Scientist: The target is a lipopolysaccharide kinase (Kdo/WaaP) family protein from Pseudofulvimonas gallinarii: MRRLHALGLPVPMPVAARYQRSGLAYTADLLTCLIPDATPLAVLLADDGSGQDNTLESVARSIAAMHARQVWHADLNAHNILVDREGRAWLIDFDRAREHVESPVQLAGNLHRLLRSLRKLLPPQRLADVEAVWPRFIDSYRRALATT

The starting design is a 94-residue minibinder: EDEEEAFEELAEKLIKMFKGMPPKEAIAFLFEVDEKLDEMFPEISEEDEDEIMDELFEVFAELFKDEEEEAEELLDRLMAGGFADAIEEILEEQ

What does the site look like?

Colleague: The target offers a basic patch, including R96, R98, R113, R116 and K120, which faces acidic side chains mostly on binder helix 3. Beside it, a more hydrophobic surface around target P104, V105, L111, H112 and L115 meets helices 3 and 4. All the structures and outcomes here are computed, not measured.

Scientist: What does E72->V do?

Colleague: Binder E72, on helix 4, rests against target P104. The substitution is predicted to improve binding, and this mutant becomes the current lead. Valine touches both P104 and V105, while binder F83 gains target L115. A nonpolar side chain probably suits that proline and valine better than a carboxylate does.

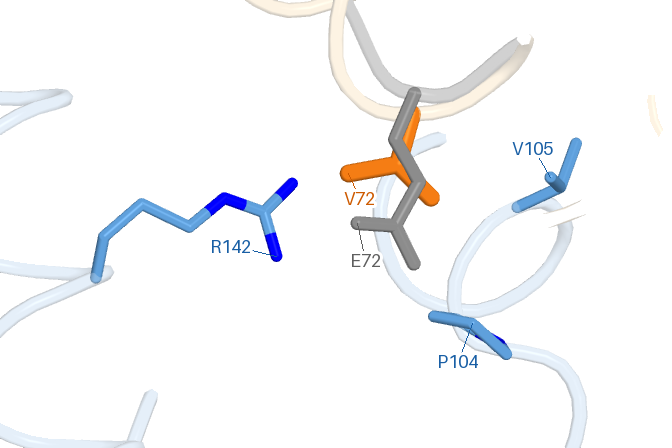
E72->V is shown with the old side chain in gray, the new one in orange, and target P104, V105 and R142 in blue. Here and below, any dashes link polar atoms that lie close in one sampled model; the text goes by what most predictions agree on, which may be fewer bonds.

Scientist: And adding E49->D, E58->R and D76->I?

Colleague: All three original residues form salt bridges to the target: on helix 3, E49 with R116 and K120 and E58 with R98; on helix 4, D76 with R142, while also touching I138. The mutant is inferior by the score. Those bridges vanish, although I76 reaches target P104 and V105 and binder E73 picks up R142. Poorer charge pairing is a plausible cause.

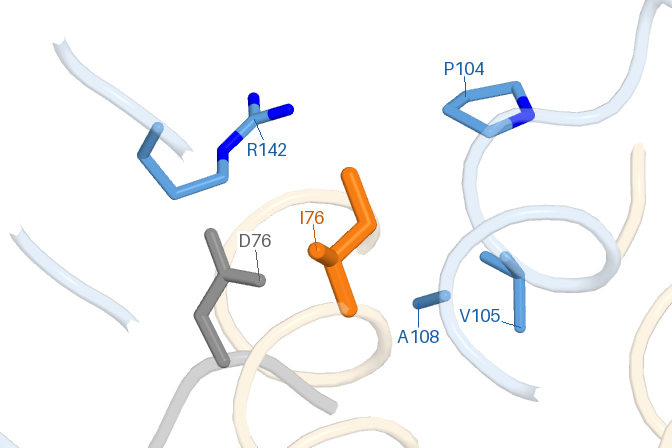
D76->I appears with target P104, V105, A108 and R142, with the old binder superimposed on the new pose.

Scientist: What about F31->A, E49->S and E58->D?

Colleague: F31, on helix 2, lies against target H112, and the two glutamates make the bridges just described. Together the substitutions are predicted to be harmless, without displacing the current lead. A31 loses contact, as does binder F83, but S49 hydrogen-bonds to target R116 and K120, and D58 keeps the R98 bridge while hydrogen-bonding to Q106. Those polar contacts may offset the lost packing.

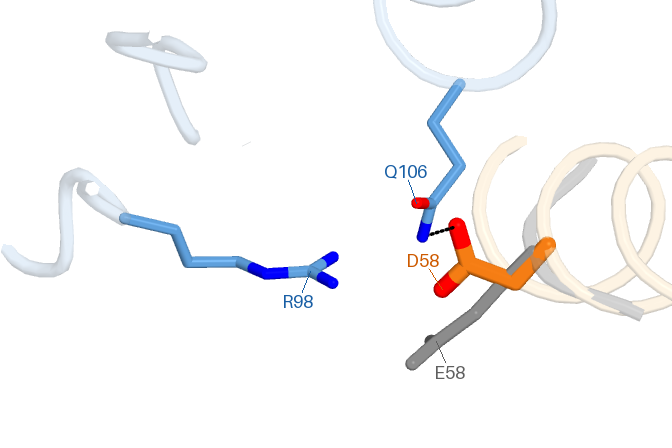
E58->D is shown with target R98 and Q106.

Scientist: How do E35->V, D50->E and L75->N fare?

Colleague: E35, on helix 2, grazes target R119; D50, on helix 3, pairs with target R113 and R116; and L75, on helix 4, touches target V105. The score is essentially unchanged, so the current lead stays. V35 remains peripheral and E50 keeps both bridges, suggesting that either acid serves. N75 trades the V105 contact for a hydrogen bond to target H112.

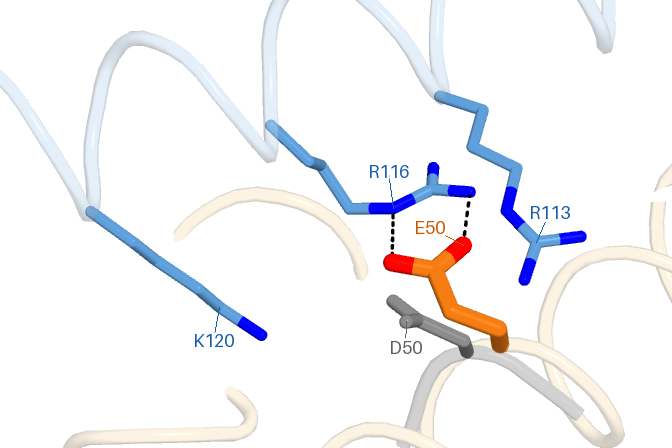
D50->E is shown with target R113, R116 and K120.

Scientist: Take D50->Y with V72->L.

Colleague: D50 holds those two arginines, and V72 meets target P104 and V105. This pair is predicted to impair binding. Tyrosine lies against R113 and R116 without bridging them, L72 keeps the valine's partners, and binder L75 loses V105. The missing negative charge is the likelier cause, though neither substitution is seen alone.

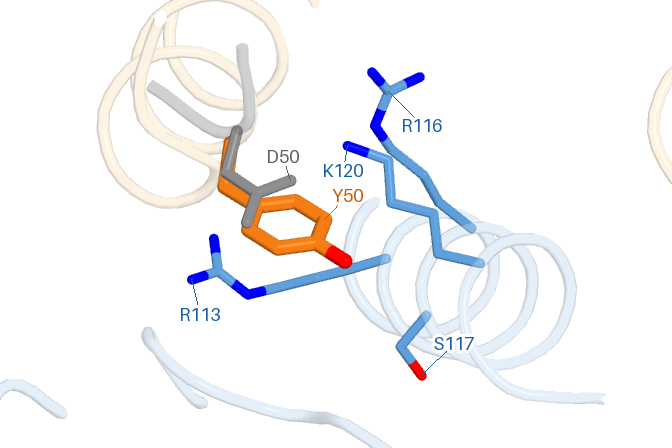
D50->Y appears among target R113, R116, S117 and K120.

Scientist: What happens with L75->M and M79->A?

Colleague: L75 touches target V105, and M79, a turn further along helix 4, nestles against target L111, H112 and I138. The combination is predicted to be harmful. M75 keeps V105 and adds target A108, but A79 only skims the surface, and binder F83 loses target L115. Alanine is probably too short to fill the methionine's space.

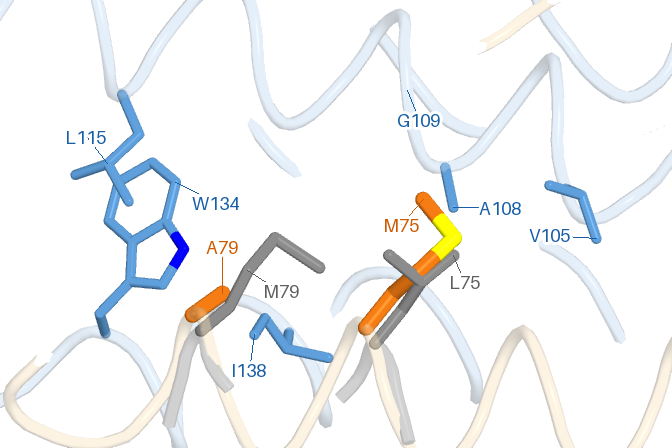
M79->A and L75->M are shown with target V105, A108, L115, W134 and I138, with the old binder overlaid on the new pose.

Scientist: And F31->L, F57->N and F83->Q?

Colleague: F31 contacts target H112, F57 on helix 3 covers target G109 and H112, and F83 on helix 5 meets target L115 and R119. By the score, this mutant is far inferior. L31 still reaches H112, but N57 and Q83 make only glancing contact. Replacing broad rings with smaller polar amides likely strips away hydrophobic packing, though their shares cannot be separated.

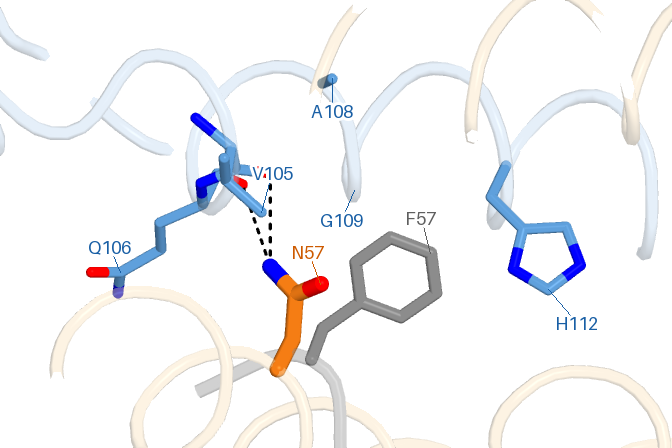
F57->N is shown with target V105, Q106, A108, G109 and H112.

Scientist: What of D50->W, M79->Y and F83->D?

Colleague: D50 bridges target R113 and R116, M79 sits against target L111, H112 and I138, and F83 against target L115 and R119. Binding is predicted to be greatly impaired. W50 contacts target N77 and R113 with no salt bridge, Y79 retains only H112, and D83 has no stable partner. Disrupting charge pairing and hydrophobic contact together may explain the size of the drop.

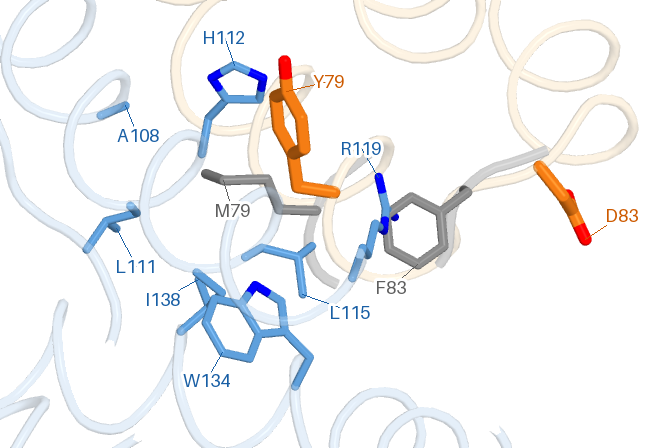
M79->Y and F83->D appear with target L111, H112, L115, R119 and I138.

Scientist: What does E51->Q do alone?

Colleague: E51, on helix 3, bridges target R96 in the starting design but has no persistent contact in the current lead. The substitution is predicted to be harmless, and is not kept. Glutamine finds no partner either, so this charge seems dispensable here.

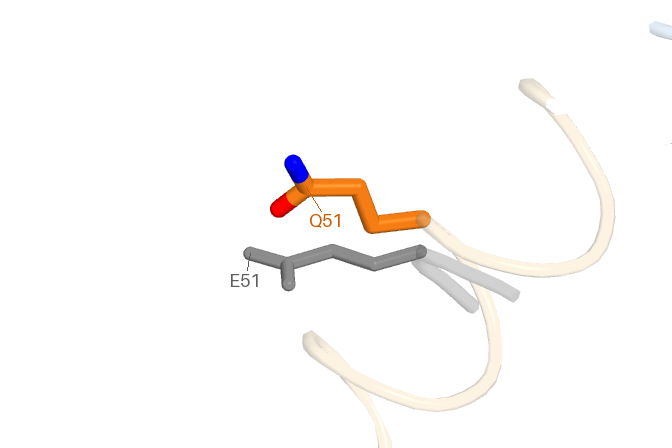
E51->Q is shown with no target residue near enough to draw.

Scientist: How about L75->N with F83->M?

Colleague: L75 leans on target V105, and F83 on target L115 and R119. The mutant is inferior by the score. N75 again hydrogen-bonds to target H112, while M83 merely brushes R119. Since L75->N is tolerated in an earlier combination, suspicion falls on the lost ring, although the accompanying substitutions differ.

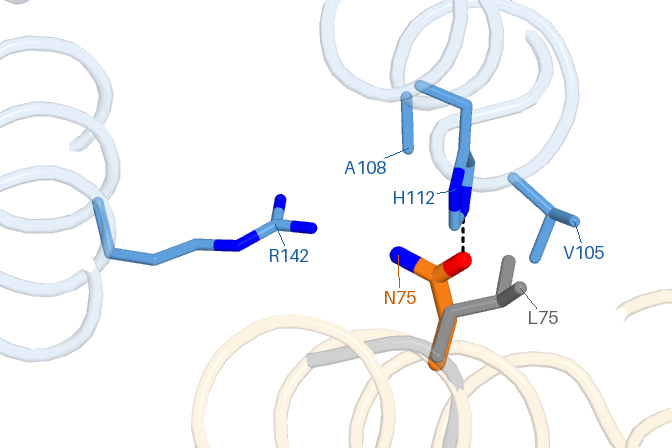
L75->N is shown with target V105, A108, H112 and R142.

Scientist: And L75->Y by itself?

Colleague: This replaces the same leucine against target V105, and it is predicted to be harmful. Tyrosine contacts target A108 and hydrogen-bonds to the backbone of A108 and H112, but both it and binder V72 let go of V105. The tolerated asparagine mutant loses those contacts too, so the ring's bulk may be the added difficulty.

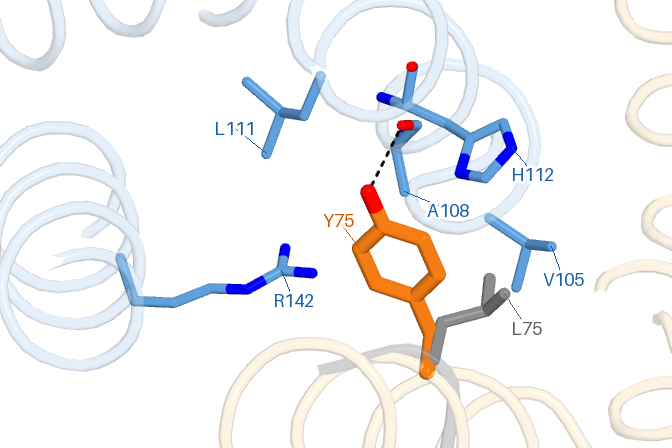
L75->Y appears with target V105, A108, L111 and H112.

Scientist: What comes of E49->G and A80->S?

Colleague: E49 pairs with target R116 and K120, and A80, on helix 4, touches target P135. The mutant is level with the current lead by the score, and is set aside. S80 keeps P135, G49 gives up both bridges, and binder F83 slips off its partners. Apparently neither those bridges nor steady F83 contact is essential.

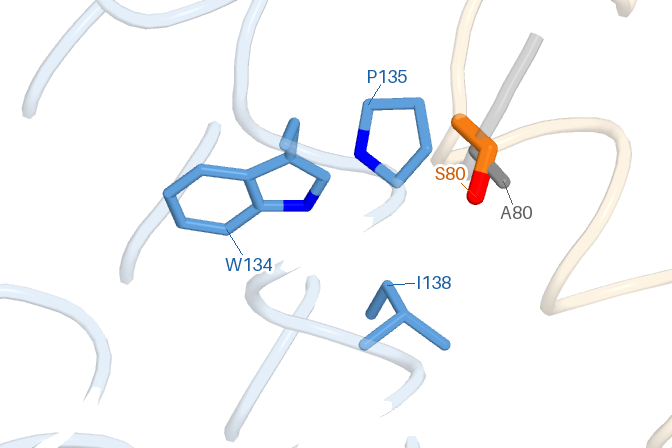
A80->S is shown with target W134, P135 and I138.

Scientist: What about E49->Q and F60->L?

Colleague: E49 makes those same bridges, and F60, also on helix 3, rests on target V105. The pair is predicted to be helpful, and this mutant becomes the current lead. Q49 hydrogen-bonds to target R116 and K120, and L60 keeps V105, though binder V72 loses it. Leucine may fit more comfortably, but the contacts do not explain the gain or assign it to either substitution.

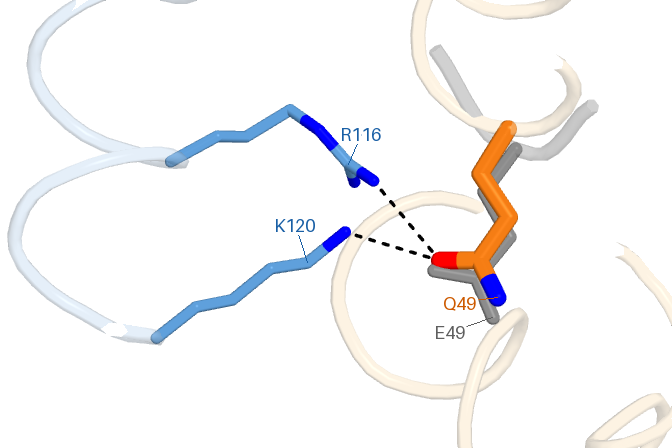
E49->Q is shown with target R116 and K120.

Scientist: From there, what do D54->E, E58->L and A61->G do?

Colleague: All lie on helix 3. D54 touches target W72 and bridges R113, E58 bridges target R98 and touches Q106, and A61 meets target V105 and Q106. Predicted binding is about the same, so the current lead stands. E54 keeps both partners, L58 lies against W72 and Q106, and G61 makes only faint contact. The leucine's packing may compensate for the lost R98 bridge.

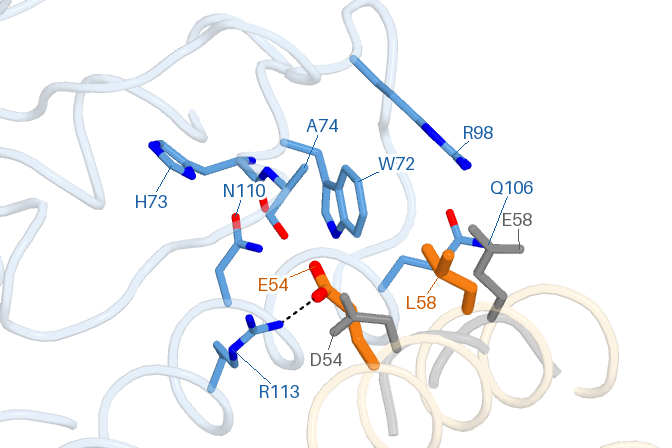
D54->E and E58->L appear with target W72, R98, Q106 and R113.

Scientist: And E46->D?

Colleague: E46, on helix 3, lies against target K120. Shortening it is predicted to be harmless, and it is not carried forward. Aspartate adds a salt bridge to K120, which perhaps earns little because water competes for both charges.

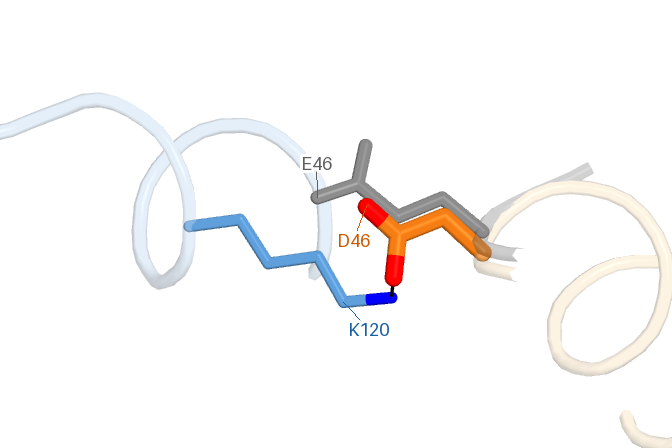
E46->D is shown with target K120.

Scientist: How do K16->E, P23->L and A61->G fare?

Colleague: K16 on helix 1 and P23 on helix 2 have no lasting contact with the target, while A61 touches target V105 and Q106. This mutant is superior by the score and becomes the current lead. E16 and L23 stay off the interface, G61 only grazes target S103 and V105, and binder E47 gains a bridge to target R113. Extra negative charge or a subtle shift of the helices could contribute, but no single substitution can take the credit.

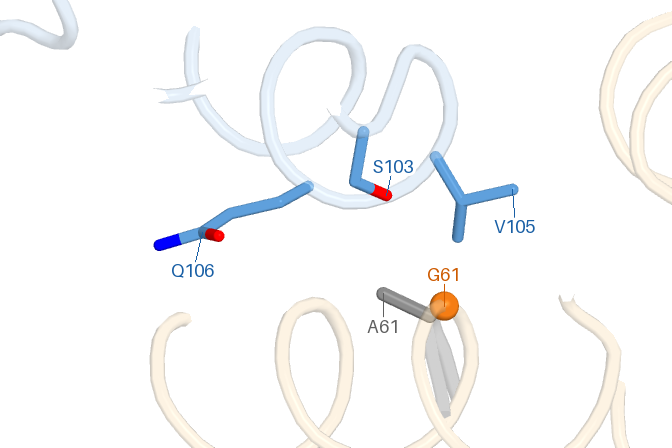
A61->G is shown with target S103, V105 and Q106.

Scientist: Which design is best overall?

Colleague: That one, which is far superior to the start by the score and has a confidently predicted interface. It carries K16->E, P23->L, E49->Q, F60->L, A61->G and E72->V: EDEEEAFEELAEKLIEMFKGMPLKEAIAFLFEVDEKLDEMFPEISEEDQDEIMDELFEVLGELFKDEEEEAVELLDRLMAGGFADAIEEILEEQ

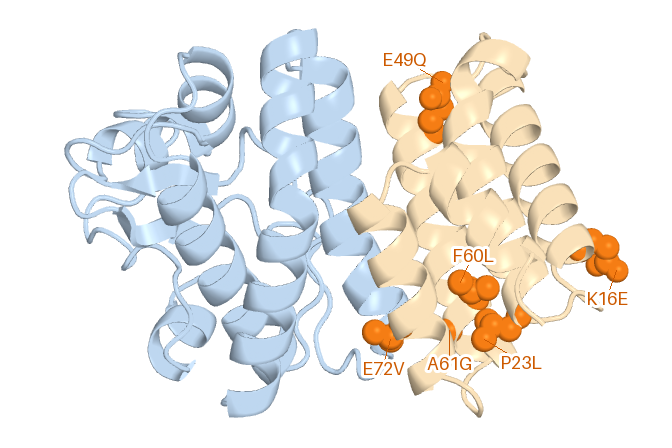
The whole final complex has the target in pale blue and the binder in pale orange, with side chains that differ from the start as orange spheres.

Scientist: So what does this target want from a binder?

Colleague: The predictions favor acids facing its basic patch, especially aspartate or glutamate at binder positions 50 and 54, near target R113. Alongside, they favor hydrophobic binder residues: F57 and M79 around target H112, F83 near target R119, and modestly sized L60, V72 and L75 at target P104 and V105. Of the gains, only valine at 72 is isolated. Binder positions 46, 49, 51, 61 and 80 look more forgiving.

They disfavor tyrosine at binder position 75 and, judging from combined substitutions, aromatics at 50, alanine or tyrosine at 79, losing the rings at 57 and 83, and breaking several salt bridges at once.